Biochemist: The target is an Ecp2 effector domain-containing protein from Pezizomycotina fungi, and the starting design is a 92-residue minibinder.

Target: MLVNTVLAAVLLAATGAHARVMPFHHPNVAVPQQHFEVLNMRQASRINPRAVSDVKCTDANVRIVFHDQNVAELAICGGIAGSVTKCEGSPSSTTGQSGSAKFSLTPVEEGATINISKGRWEECVRAARGVCPTGSMTGVCSGGASRGDVAFTLANP

Starting binder: MSKKEKVKKYLKKIKKTDDVLESIFYLQDIYPLIVKAEPEEKEELLKEVYKFKKKNKKKIKQMPPDNLLNLADQLQPSPKLRKKMYDFIKEN

Computed backbone of the complex, before any changes:
């Protein structure tokens, strides 16, 4: 049993969700505190439509739980949550997945690597969801590579 | 069927079902309807969803709060309504 997962739910109760493990695609998994990180970033700013380009709604009917998407978003590059604020290690590609959501990122320019910051990545995903409210999609984040932009896909795993 | 009627139908399905995942997906199916609505209709549809959330807090608390924030962003509500939606999510 993940006892710290229950403690995370208790810490969330200090913000108004007292003593309740929130059910989602895996009903007995408590929500770690970092899952609210996306919530806080979105509250702090408005959507920037220029953060993404070439958004295509691949299949609006594919079932992707938004919570899974938020977790998968922070799971790229081996995790960019909390104190880890950008993709490290200069990978030539990366994925992040949780439940019904899988992100796959590749630089647009051949030979480039990914160094996307958490803020830039969130701004991009958020803007893309303004175009494709649900389902699977693709898009191009403005910047985030050693040279140029980063292409991404969001689909089921 | 009008967008308002479709939204109310999905909300009724949320109220009736015991399956949390079904409730989540019914709520997520509402988003495209509201996003594509005319500005006046969009605000009215958002108020319907907000009223439902306030009246059915037990059902809403079964959902991950960060799942609900997409409604606040994707639907581009007025600043006043946006604040109410975020305050509600953080309080529940």

Where is the site?

Structural biologist: It spans helical target residues, including F36, L39, R42, F66, H67, R126 and R129, and loop residues such as R63 to V65, P133 and T134. All structures and outcomes here are in silico predictions, not measurements.

Biochemist: Call the best design so far the template. What about I24Q+P77K? Binder I24 grazes target V65, while P77 has no steady contact.

Structural biologist: That mutant underperforms badly in silico. It has no reliable placement on the target, and the sparse original contacts don't explain why.

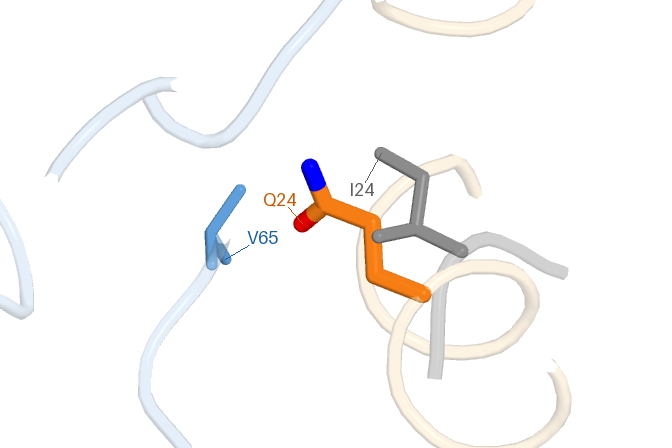
I24Q near target V65, overlaid on the template pose, with the old side chain gray, the new orange and target residues blue. In every panel, a dashed line is a polar contact in that particular model; the text follows the consensus of the predictions, so the two can differ.

Biochemist: F25Y+P65K? Binder F25 rests against target R63 and V65, and binder P65 against target F36.

Structural biologist: It falls far below the template in silico, with no trustworthy pose. Both mutations add polarity at nonpolar contacts, so either could be responsible.

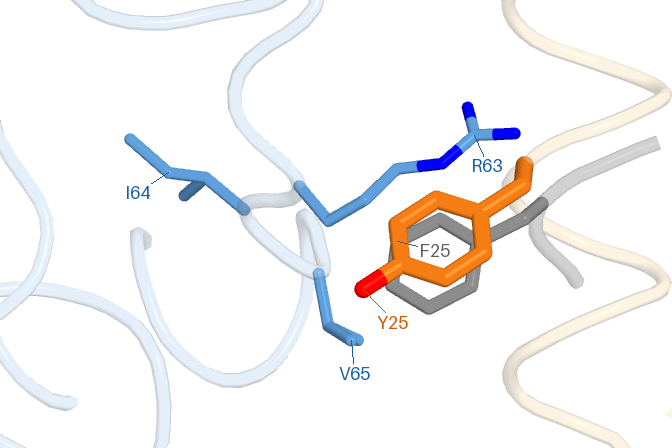
F25Y overlaid on the template pose, beside target R63, I64 and V65.

Biochemist: F25M+D29F changes that phenylalanine too, and binder D29 forms a salt bridge with target R63.

Structural biologist: In silico it underperforms heavily, and its position is uncertain. Losing the flat ring, the charge pair or both may be the cost.

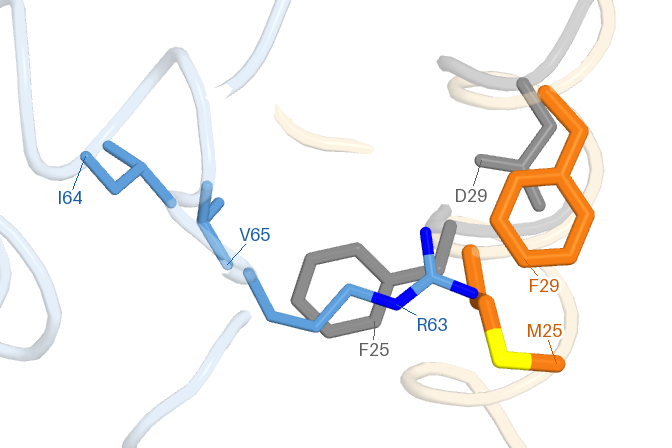
F25M+D29F overlaid on the template pose, near target R63, I64 and V65.

Biochemist: N67R+E91Q? Binder N67 touches target F66 and hydrogen-bonds to the backbone of target F66 and H67; E91 has no stable partner.

Structural biologist: It underperforms by a wide margin in silico and finds no dependable pose. Arginine may be ill suited to those close backbone bonds, though it isn't tested alone.

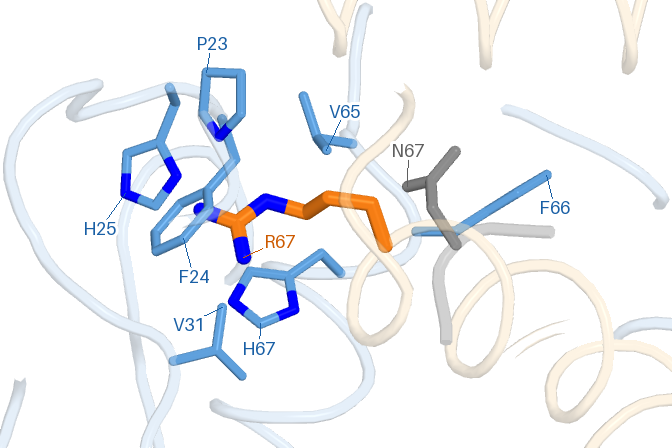
N67R overlaid on the template pose, near target V65, F66 and H67.

Biochemist: P32M+P65M replaces the binder prolines lying against target T134 and F36, respectively.

Structural biologist: The result is a steep drop in silico, without a credible pose. Methionine is hydrophobic but long and flexible, so compactness may matter at either position.

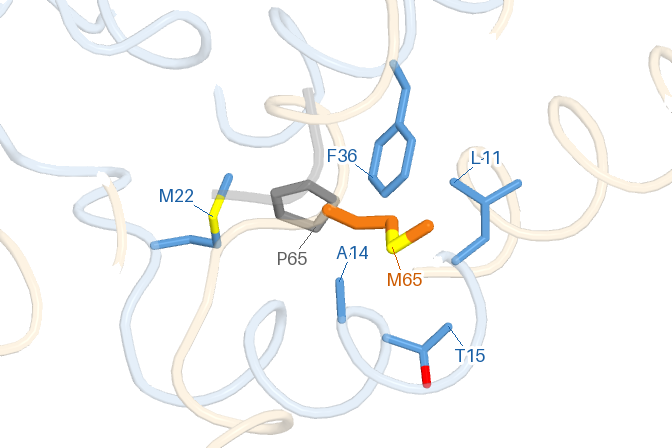
P65M with target residues including M22 and F36.

Biochemist: K61Y+P64T? Binder K61 makes no lasting contact, and P64, in a loop, leans on target H67.

Structural biologist: This underperforms severely in silico and cannot be placed reliably. Proline's rigidity might shape the approach to binder helix 5, but the tyrosine could also be at fault.

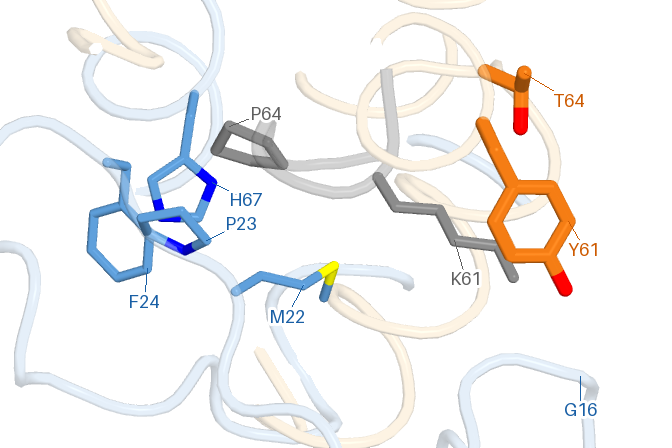
K61Y+P64T overlaid on the template pose, near target F24 and H67.

Biochemist: S23A+I89V? Binder S23 has no steady partner, and I89 sits against target L39.

Structural biologist: It outperforms in silico and becomes the template. The pose shifts, A23 still has no partner, and V89 only brushes L39. Alanine may favor the binder's helix, but the contacts don't explain the gain.

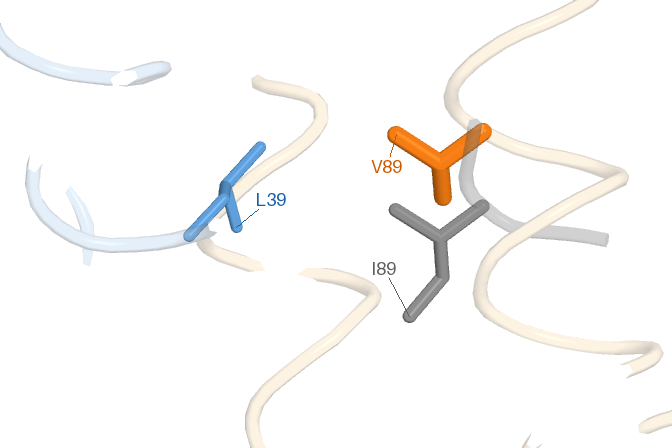
I89V beside target L39.

Biochemist: P32A+M63R? Binder P32 meets target T134, while M63 has no consistent contact.

Structural biologist: The pair outperforms in silico, so both carry forward. In a shifted pose, A32 meets target P133 and binder R63 skims target P27. Binder Y31 gains a hydrogen bond to the target R129 backbone, while binder P64 and D66 lose target H67. Alanine may let helix 2 settle better.

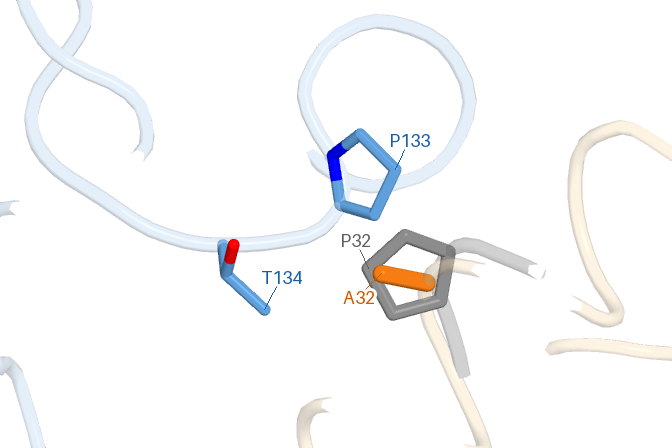
P32A near target P133 and T134, with the old binder overlaid on the new pose.

Biochemist: K53F+N67E? In this template, neither binder residue holds a steady contact.

Structural biologist: This mutant outperforms in silico and takes over as template. The pose moves, and E67 lies against target F66 and hydrogen-bonds to its backbone, while F53 has no steady partner. Binder D66 regains target H67, though Q28 loses its bond to target F66. Glutamate's reach and ability to accept a backbone hydrogen bond plausibly help, but F53 may contribute.

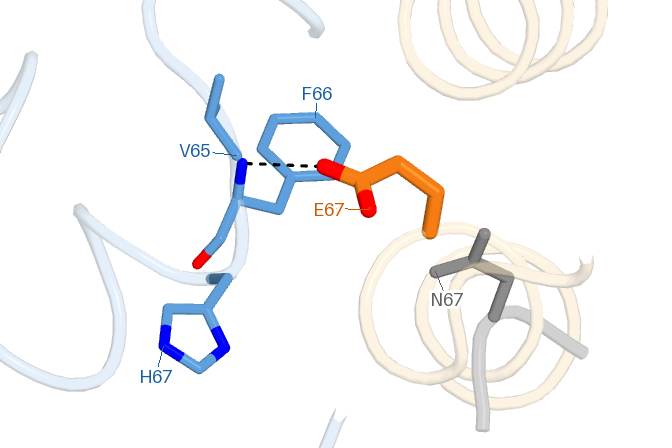
N67E beside target V65, F66 and H67.

Biochemist: A32P+R82Q? Binder A32 touches target P133. Binder R82 bonds to the backbone of target R42 and Q43, near the like-charged target R126.

Structural biologist: It underperforms in silico. The pose shifts, P32 lacks steady contact, Y31 loses its bond to target R129, and Q82 bonds to target R46 instead. That fits a preference for alanine at 32, though losing arginine's backbone bonds may also matter.

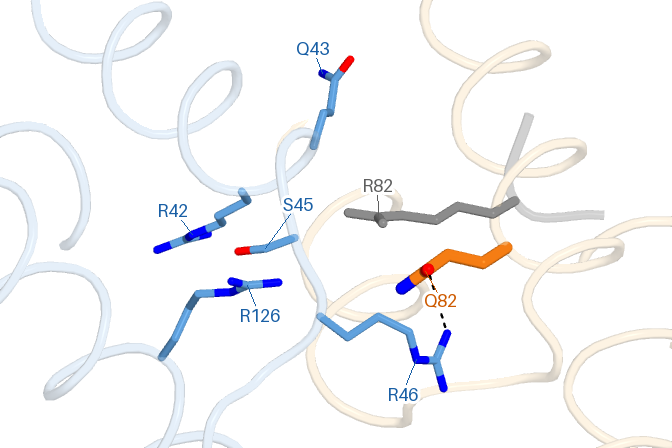
R82Q among target R42, Q43, R46 and R126.

Biochemist: K61E+K90N? Binder K61 has no regular partner, and K90 just reaches target Q43.

Structural biologist: In silico, it underperforms sharply. E61's backbone bonds to target H26 and N90 has no steady contact. As the pose shifts, binder D66 loses target H67 and Q74 loses a bond to target R126. Those indirect losses may account for the drop.

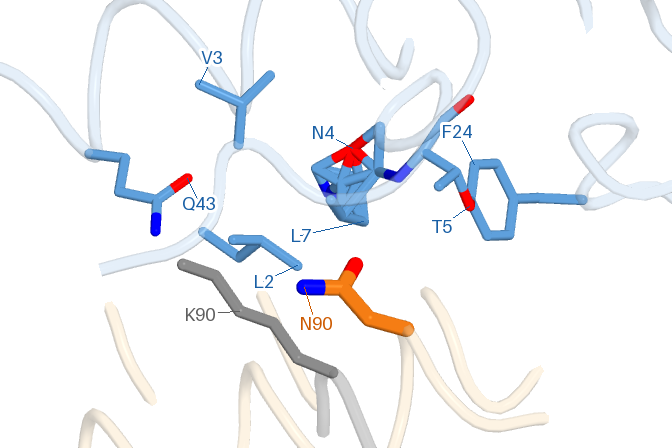
K90N with target residues including F24 and Q43.

Biochemist: L33I+R63M, which restores the binder's original methionine? Neither L33 nor binder R63 now touches the target consistently.

Structural biologist: We get a new template, as it outperforms in silico. Neither new residue makes steady contact, but the pose shifts: binder P64 meets target H67, and P65 meets target F24 and F36, while A32 leaves target P133. The benefit seems indirect, perhaps from better seating of those prolines.

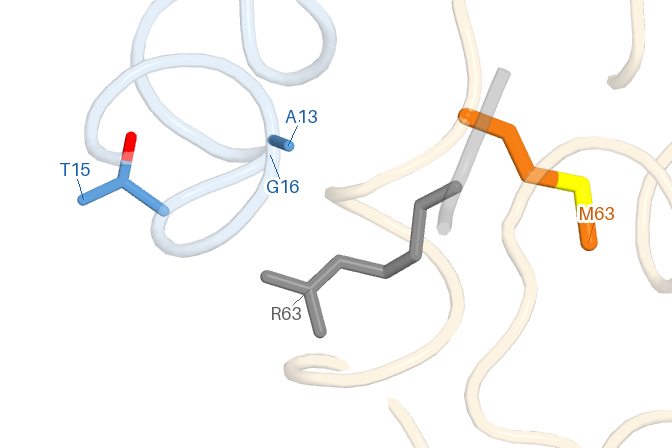
R63M with target A13, T15 and G16.

Biochemist: Q28N+K90L? Binder Q28 bonds to the target I64 backbone and lies against target F66 and T134; K90 now bonds to target Q43.

Structural biologist: It underperforms greatly in silico. N28 keeps only F66, L90 has no steady contact, and binder D73 loses its salt bridge to target R126. Asparagine is probably too short for the backbone bond, and leucine's side chain cannot hydrogen-bond.

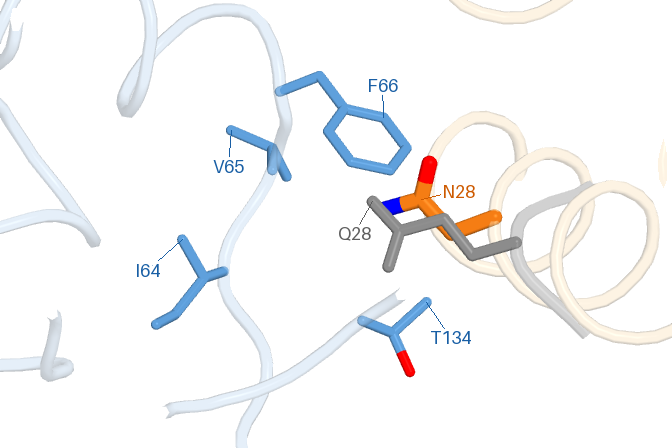
Q28N beside target I64, F66 and T134.

Biochemist: P65Q+D66Y? Binder P65 nestles among target F24, H25, F36 and L39. Binder D66 touches target L39, F66 and H67 and hydrogen-bonds to target H67 and N70.

Structural biologist: The template stays, because this underperforms markedly in silico. The pose changes, Q65 has no steady contact, and Y66 lies against target V31, H35 and F36 without those bonds. Nonpolar contact by the ring apparently cannot replace the proline's fit and aspartate's bonding.

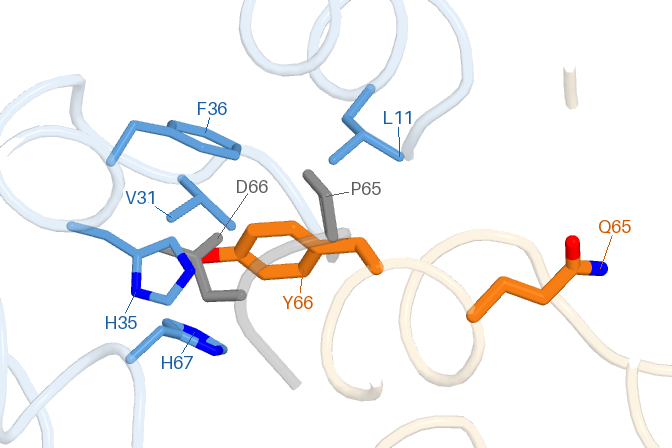
P65Q+D66Y near target H35, F36 and H67, with the old binder overlaid on the new pose.

Biochemist: Q28I+D66V? Binder Q28 bonds to target I64, and D66 to target H67 and N70.

Structural biologist: Here the mutant underperforms substantially in silico. In a shifted pose, I28 still touches target F66 and T134, and V66 meets target F36, but the old residues' hydrogen bonds are gone. Binder P64 and P65 lose contacts too. Hydrophobic contact alone seems insufficient at one or both positions.

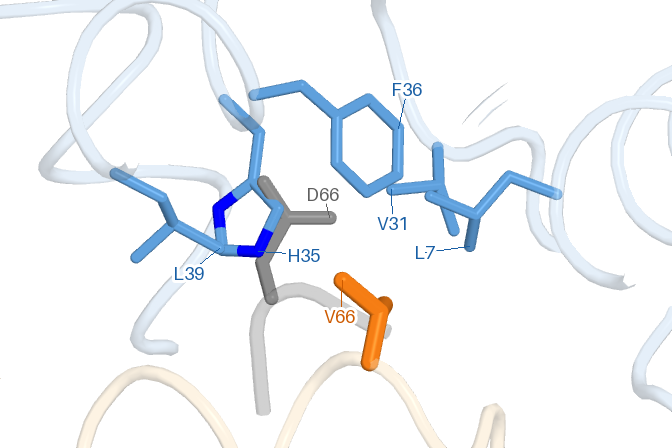
D66V near target F36 and L39, with the old binder overlaid on the new pose.

Biochemist: Y31L+E67R? Binder Y31 touches target F66 and P133 and bonds to the R129 backbone. Binder E67 rests on target V65 and F66 and bonds to the backbone of target F66 and H67.

Structural biologist: It underperforms drastically in silico. L31 keeps the nonpolar contacts but loses the bond. R67 touches and bonds to target H67, giving up the backbone bonds as the pose shifts. Both mutants with arginine here fare badly, suggesting this position needs a hydrogen-bond acceptor, though neither isolates it.

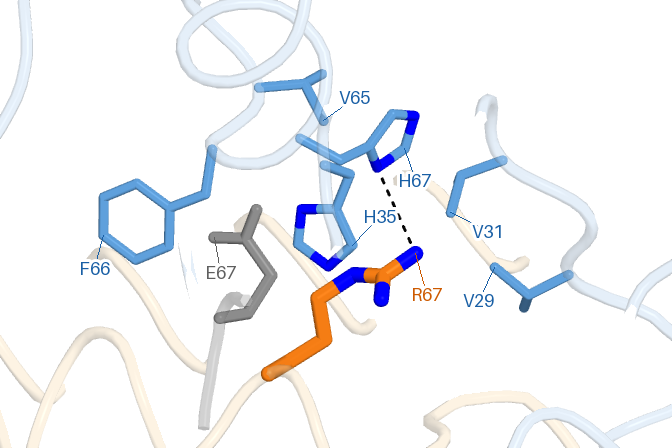
E67R near target V65, F66 and H67.

Biochemist: Which design is best overall?

Structural biologist: The one carrying S23A+P32A+L33I+K53F+N67E+I89V. It far outperforms the start in silico, with a confidently predicted interface.

Final binder: MSKKEKVKKYLKKIKKTDDVLEAIFYLQDIYAIIVKAEPEEKEELLKEVYKFFKKNKKKIKQMPPDELLNLADQLQPSPKLRKKMYDFVKEN

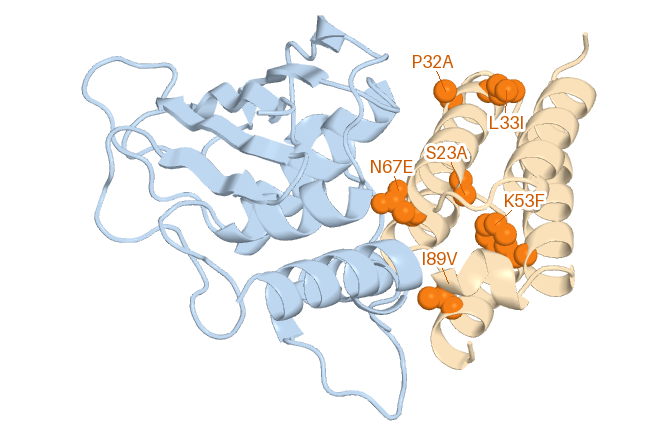
The final complex, with the target pale blue, the binder pale orange and side chains differing from the start as orange spheres.

Biochemist: What does this target want from a binder?

Structural biologist: The predictions favor hydrogen bonds around target F66, flanked by snug nonpolar contacts. On binder helix 2, that means F25 against target R63 to V65, Q28 reaching the target I64 backbone, Y31 bonding to the target R129 backbone, and a small residue at 32. Compact binder prolines 64 and 65 cover the aromatic patch around target F24 and F36. On helix 5, D66 accepts bonds from target H67 and N70, E67 from the backbone of target F66 and H67, and D73 pairs with target R42 and R126. On helix 6, binder R82 and K90 reach target R42 and Q43.

The predictions disfavor replacing F25 or those prolines, shortening Q28, making 28 or 66 hydrophobic, and placing arginine at 67. Because the mutations come in pairs, each single-position preference remains an inference.